Substitutions in a minibinder against an MmcQ/YjbR family DNA-binding protein

The binder covers a surface of strands, loops and a short helical stretch on an MmcQ/YjbR family DNA-binding protein from the Sinorhizobium/Ensifer group. Aromatic and aliphatic side chains lie there alongside arginines and lysines.

Target sequence: MLTEELEKLALSLPGTQENAHFGTRDFRVGKRIFMSLPEAGRVVFKFTRDQQRMLLEMEPGVCAAVPGGWGDRGWTSLYFVGADEELIRQSMETAWRNVAPKNLVRKNGRH

Starting binder, 89 residues: SEEEVKETFNELENTLMALFMGNQGFPLAIKIINFMLDTALNGAKLAKKGGEYAKKVEAAIEKIEDPEIKKSLKKALKIYKRYIKALRQ

Predicted structure:
Amino acid sequence: MLTEELEKLALSLPGTQENAHFGTRDFRVGKRIFMSLPEAGRVVFKFTRDQQRMLLEMEPGVCAAVPGGWGDRGWTSLYFVGADEELIRQSMETAWRNVAPKNLVRKNGRH
Amino acid sequence: SEEEVKETFNELENTLMALFMGNQGFPLAIKIINFMLDTALNGAKLAKKGGEYAKKVEAAIEKIEDPEIKKSLKKALKIYKRYIKALRQ
């Protein structure tokens, strides 16, 4: 998946806005970051600890917890260039659901 | 209030995450960012020791040479102090 495709997918999620403060692009819904693009080929998603653990077990060559307290909070890196596109799409939607206002989650047609 | 605590923590975490990702080449800044996050994760201890911790963070920020990084960390410190205040109410 190309970076441009990833960006377009993120912006297709209801209420999502891109922000570029502090030299790194991030994507927010309801004022909360669910996704960051810190460097080429790596995306960072806000997961729960359970979601992070399952992904690390299923896809150990594709992802890693962000070091320290960030990983403890569920922040997880995915290396998306060589990864399955459906995995990246599902991960992004999962991260979005974790932070989106509940009324937006219902309107997205996924409960 | 519980709402104020939750909202202020979310604002703090968002600000620290953006700064963490944007300043990976600046070890002192990263240490300061991680200290604020790690201490904020223990709200009871932060409510008790927050004044001491905020003074430590402020002193460390003053050692930052880059004026834009210093300014950004001061913004984060302001939110950190608001979070401490919210926890004490």

The binder's first helix runs across target residues Arg32, Ile33, Trp70, Arg73 and Trp75. Its second helix meets target Gly69, Trp70 and Arg73, and its fourth reaches the target loop carrying Phe22. All structures and binding changes described here are computed, not measured. Each trial is compared with the baseline, meaning the best design up to that point.

Trial 1. With Ser72Phe, the binder is expected to bind far less tightly. Ser72, in the binder's fourth helix, rests against target Phe22, and the variant cannot be placed on the target with confidence. Two aromatic rings can pair well, but a large, rigid ring may not fit here. Without a reliable structure, that remains an inference. The starting design stays the baseline.

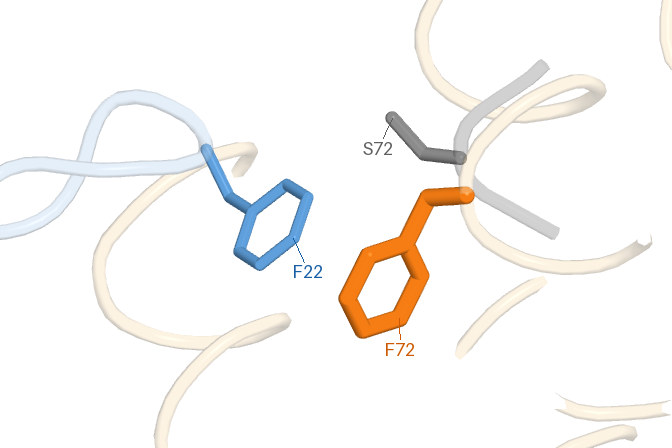
Ser72Phe, laid onto the earlier design's pose beside target Phe22, with the old side chain gray, the new one orange and the target's residues blue. Dashes in these pictures mark polar contacts in a single prediction; only those that persist from model to model count as bonds in the text.

Trial 2. The Phe20Trp and Ser72Leu variant is predicted to keep about the affinity of the baseline. In the first helix, Trp20 covers target Val66 and Trp70 as phenylalanine does, while Leu72 still meets target Phe22. Binder Met21 trades target Val44 and Val66 for Ser36, and binder Asp38 and Leu41 pick up contacts with target Gly69. These gains and losses may cancel. Position 72 can hold more than a serine, at least in this pairing, but neither substitution is kept.

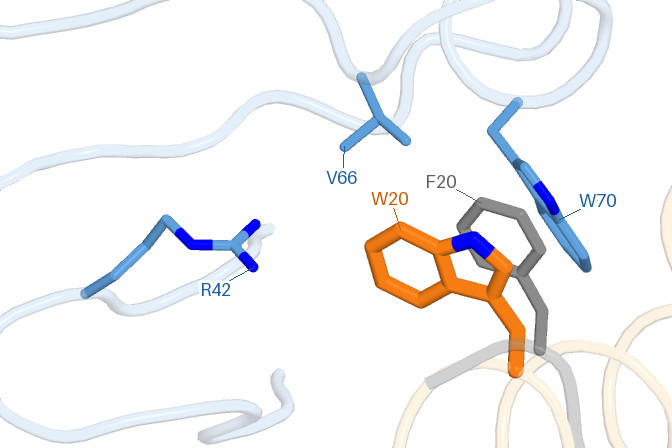
Phe20Trp with target Arg42, Val66 and Trp70.

Trial 3. Asn14Asp: modelled binding improves greatly over the baseline. Asn14, in the first helix, lies against target Arg32 and Ile33 and hydrogen bonds to the backbone of Lys31 and Ile33. Aspartate gives up the Lys31 bond, keeps the rest and adds a salt bridge to Arg32. A short side chain that accepts hydrogen bonds seems to suit this basic site, though the trial cannot separate gaining a charge from losing the amide. Asp14 is carried forward.

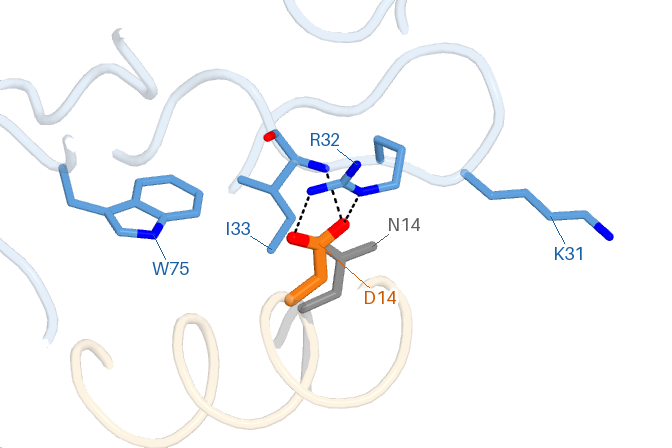
Asn14Asp with target Lys31, Arg32, Ile33 and Trp75.

Trial 4. Glu13Met with Phe20Arg, set against the baseline, leaves a large predicted advantage to the baseline. There, binder Glu13 forms salt bridges with target Arg32 and Arg73 and a hydrogen bond to Trp75, while binder Phe20 covers target Val66 and Trp70. The variant yields no trustworthy complex. Removing an acid from a basic patch and putting a charge on a nonpolar one could each be responsible, and both substitutions are dropped.

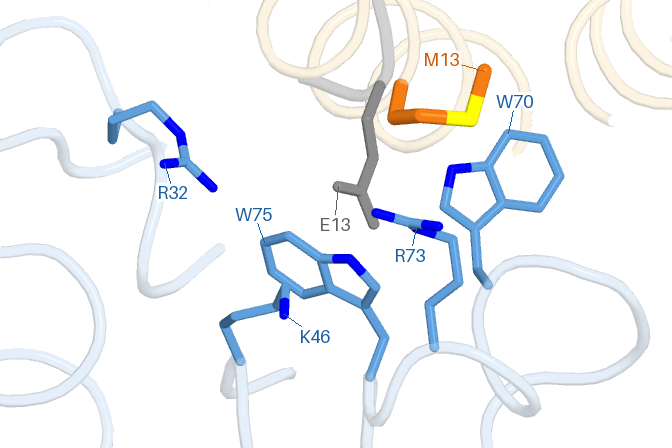
Glu13Met with target Arg32, Lys46, Trp70, Arg73 and Trp75.

Trial 5. With Glu13Leu alone, the binder is expected to bind much less tightly. Leucine only grazes target Trp70 and Arg73, and the salt bridges and the Trp75 hydrogen bond disappear. Binder Ser72 also leaves target Phe22. This isolates position 13 and suggests that a hydrocarbon of similar size cannot stand in for its carboxylate. Glu13 stays.

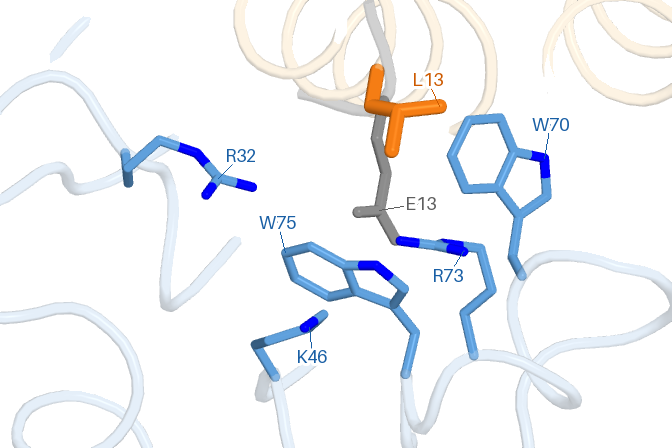
Glu13Leu with target Arg32, Lys46, Trp70, Arg73 and Trp75.

Trial 6. The Phe9Ile and Asp14Ser variant is predicted to lose affinity for the target. Phe9, early in the first helix, lies against target Arg73, which isoleucine hardly reaches. Ser14 retains the packing on target Arg32 and Ile33 and the backbone hydrogen bond, but not the salt bridge. New salt bridges, from binder Glu11 to target Lys31 and binder Glu13 to target Lys46, do not make up the difference. Either substitution could account for the loss, and neither is kept.

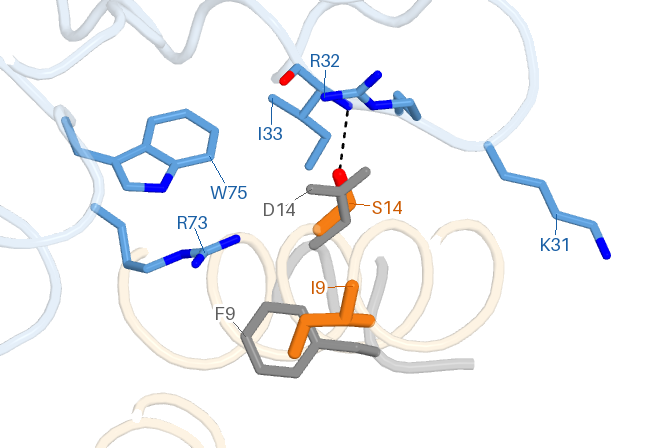
Asp14Ser and Phe9Ile with target Lys31, Arg32, Ile33, Arg73 and Trp75.

Trial 7. Glu13Lys with Ser72Gln: computed binding deteriorates sharply versus the baseline. No dependable arrangement emerges, so the new contacts are unknown. Lysine puts a positive charge where glutamate pairs with target Arg32 and Arg73, making repulsion a likely cause. A cost from glutamine beside target Phe22 cannot be excluded. The baseline stands.

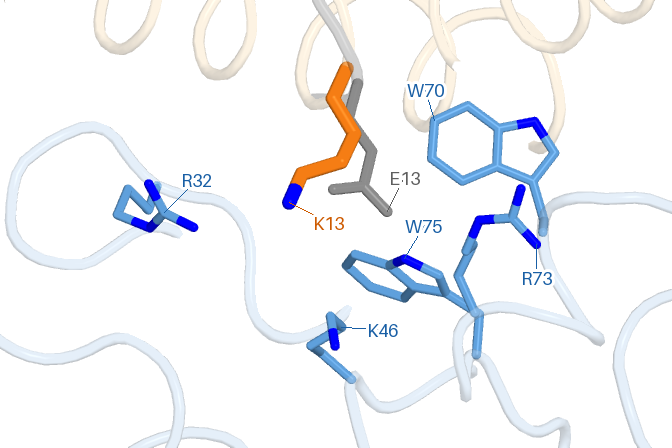
Glu13Lys with target Arg32, Lys46, Trp70, Arg73 and Trp75.

Trial 8. Ala18Ile against the baseline is roughly a tie in predicted binding. Ala18, in the first helix, touches target Phe22, whereas isoleucine reaches His21, Asp26 and Ile33. Binder Asn23 takes up contact with Phe22 and binder Asn10 hydrogen bonds to target Arg32, while binder Met21 leaves target Thr24. There appears to be room for a larger side chain but no net reward for it, so Ala18 remains.

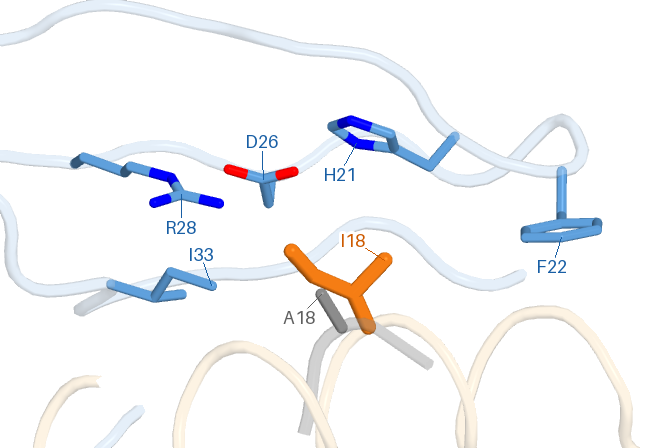
Ala18Ile with target His21, Phe22, Asp26, Arg28 and Ile33.

Trial 9. With Phe20Trp on its own, the binder is expected to bind less tightly. Tryptophan keeps the contacts with target Val66 and Trp70, but neighbouring binder Met21 loses Val66, as in trial 2. The wider ring may displace the methionine. The earlier tie involves both Leu72 and a different baseline, so the difference cannot be assigned to either. The substitution is discarded.

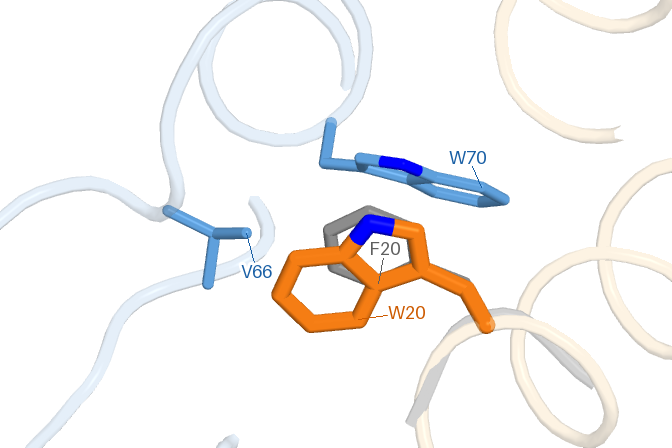
Phe20Trp with target Val66 and Trp70.

Trial 10. The Phe9Asp and Asp14Tyr variant is predicted to lose a great deal of affinity. Asp9 replaces ring packing on target Arg73 with a salt bridge. Tyr14 lies across target Arg32, Ile33 and Trp75, with neither the salt bridge nor the backbone hydrogen bond of aspartate. Other contacts form, but binder Asn10, Ala18 and Met21 lose their packing on target Arg32, Phe22 and Val66, respectively. Bulk at position 14 may shift the helix, although losing Phe9 could matter too. Neither substitution is retained.

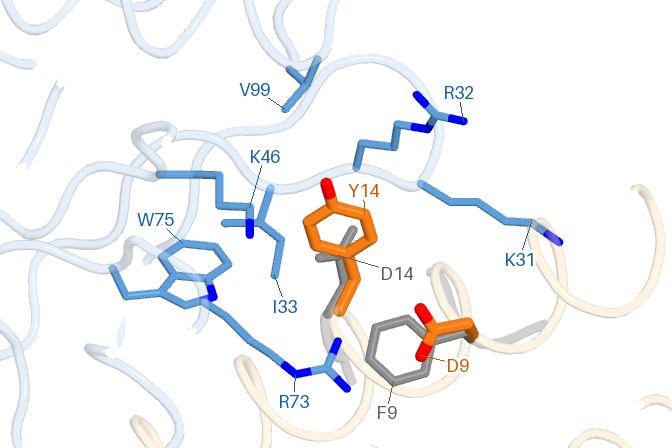
Asp14Tyr and Phe9Asp with target residues including Arg32, Ile33, Arg73 and Trp75.

Trial 11. Leu37Phe: modelled binding holds about steady versus the baseline. Leu37, in the second helix, sits on target Gly69 and Trp70. Phenylalanine keeps both and extends to Arg73, and binder Glu13 gains packing on target Trp75. Leucine probably supplies enough nonpolar cover already, and it stays.

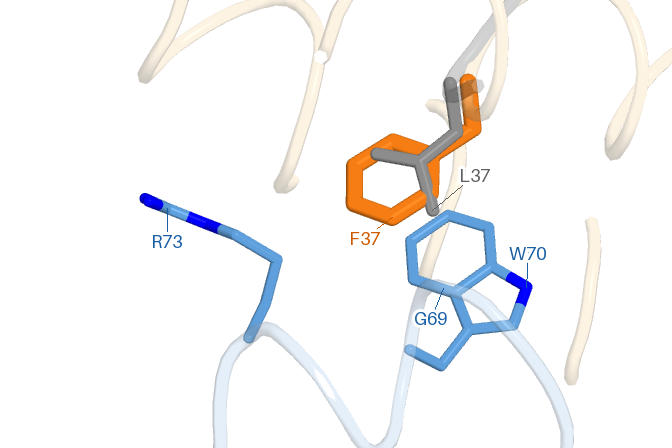
Leu37Phe with target Gly69, Trp70 and Arg73.

Trial 12. Phe20Tyr with Asn23Leu, set against the baseline, gives the predicted advantage to the variant. Tyr20 preserves the contacts with target Val66 and Trp70. In the loop after the first helix, Leu23 settles against target Phe22, which asparagine only brushes. Binder Ile69 joins it there, binder Ala18 moves from Phe22 to target His21, and binder Met21 exchanges packing on target Thr24 for a hydrogen bond from its own backbone. Better burial of Phe22 is a plausible explanation, but neither substitution is tested alone. Both are carried forward with Asp14.

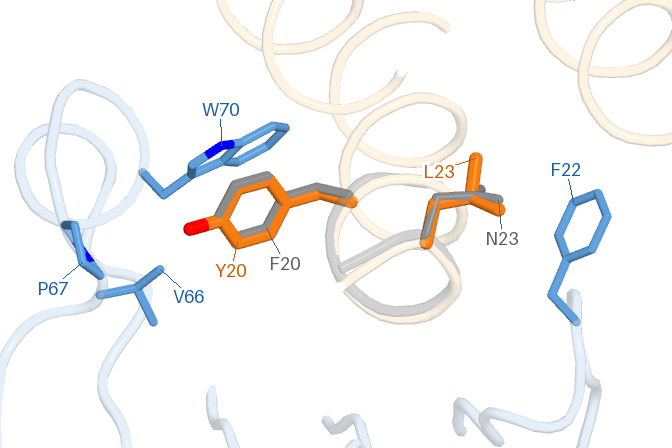
Phe20Tyr and Asn23Leu with target Phe22, Val66, Pro67 and Trp70.

Trial 13. With Leu19Ala, the binder is expected to bind about as tightly. Leu19, in the first helix, leans on target Phe22, while alanine makes only a glancing contact with His21. Binder Ser72 gains a hydrogen bond to target His21, and binder Glu13 loses packing on target Arg73. Other residues around Phe22 may make this leucine dispensable. The baseline keeps Leu19.

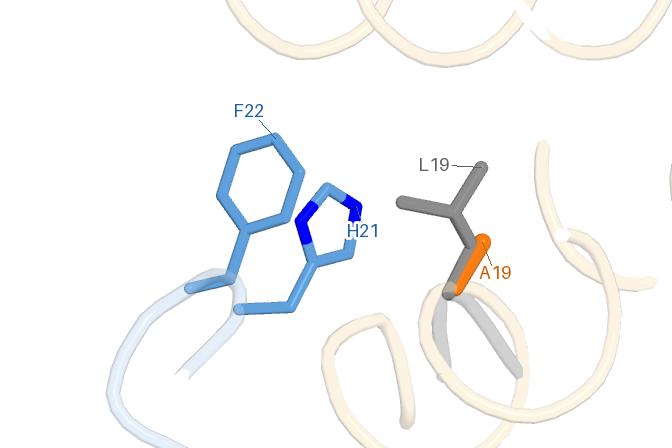
Leu19Ala with target His21 and Phe22.

Trial 14. The Asp14Thr variant is predicted to keep roughly the affinity of the baseline. Threonine loses the contacts with target Arg32, salt bridge included, but still rests on Ile33 and hydrogen bonds to its backbone. Binder Met17 gains target Ile33 and binder Leu41 gains target Gly69, while binder Glu13 loses packing on target Arg73. A charge at position 14 is thus not essential in this background, and a compact fit against Ile33 may matter as much. Asp14 stays.

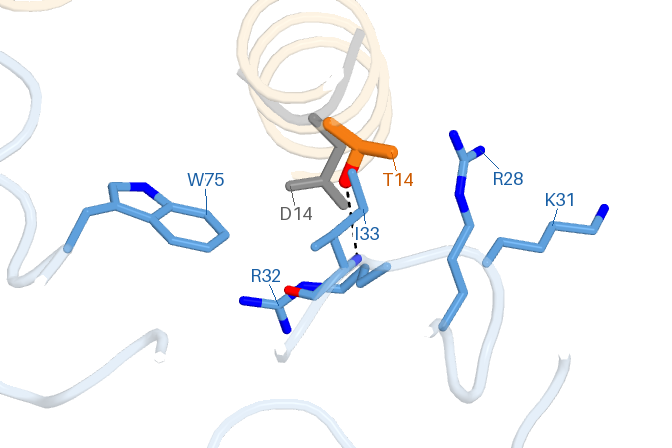
Asp14Thr with target Arg28, Lys31, Arg32, Ile33 and Trp75.

Trial 15. Asn10Gln against the baseline is close to a tie in computed binding. Both amides lie against target Arg32 from the first helix, and the extra methylene finds no new partner. Asn10 is retained.

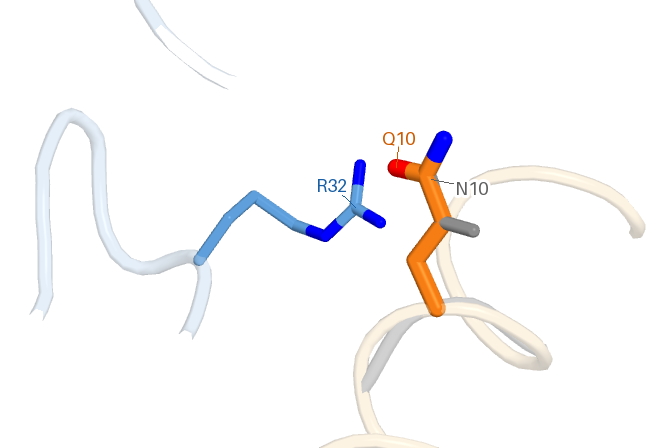
Asn10Gln with target Arg32.

Trial 16. Glu68Met: predicted binding holds about level with the baseline. Either side chain at this fourth-helix position only skims target Phe22, so it is probably too peripheral for the change in chemistry to count. The substitution is not adopted.

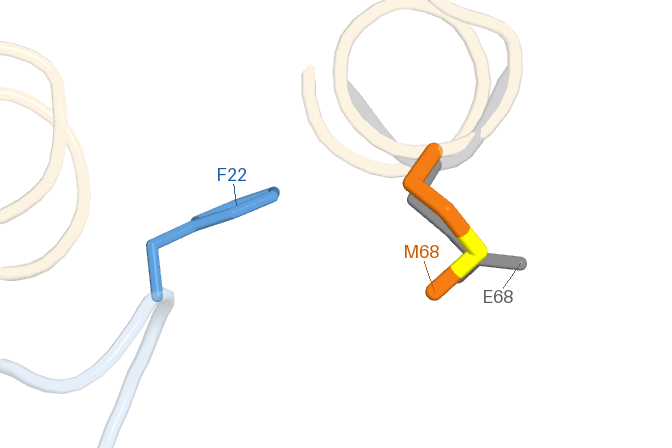
Glu68Met with target Phe22.

The best design overall comes from trial 12 and carries Asn14Asp, Phe20Tyr and Asn23Leu. It is predicted to bind far better than the start, with a confidently modelled interface.

Final sequence: SEEEVKETFNELEDTLMALYMGLQGFPLAIKIINFMLDTALNGAKLAKKGGEYAKKVEAAIEKIEDPEIKKSLKKALKIYKRYIKALRQ

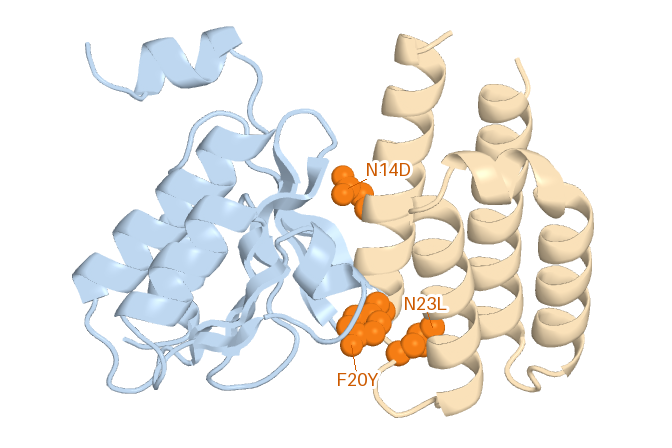
The whole final complex, with the target pale blue, the binder pale orange and the side chains that differ from the start as orange spheres.

The predictions favor a first helix that meets the target's basic patch with glutamate at position 13. In the final design, Glu13 pairs with target Lys46 and Arg73 and hydrogen bonds to Trp75, and every variant lacking it fares far worse. Position 14 is best served by a compact side chain that hydrogen bonds to the backbone of target Ile33. Aspartate does much better than asparagine, which also makes that bond, and threonine matches aspartate in the final background.

Around these polar contacts, the predictions favor nonpolar cover. The best design places binder Tyr20 on target Val66 and Trp70 together with binder Leu23 on target Phe22. It also retains binder Phe9 on target Arg73, binder Leu16, Met17 and Leu37 on target Trp70, and binder Met21 on target Pro38, Val44 and Val66, though their separate contributions are not established. Larger side chains at binder positions 10, 18 and 37 bring no predicted gain. The substitutions to avoid are a nonpolar or positive residue at 13, phenylalanine at 72 and tryptophan alone at 20. Arginine at 20, tyrosine at 14 and replacements for Phe9 are also suspect, though they appear only in paired substitutions.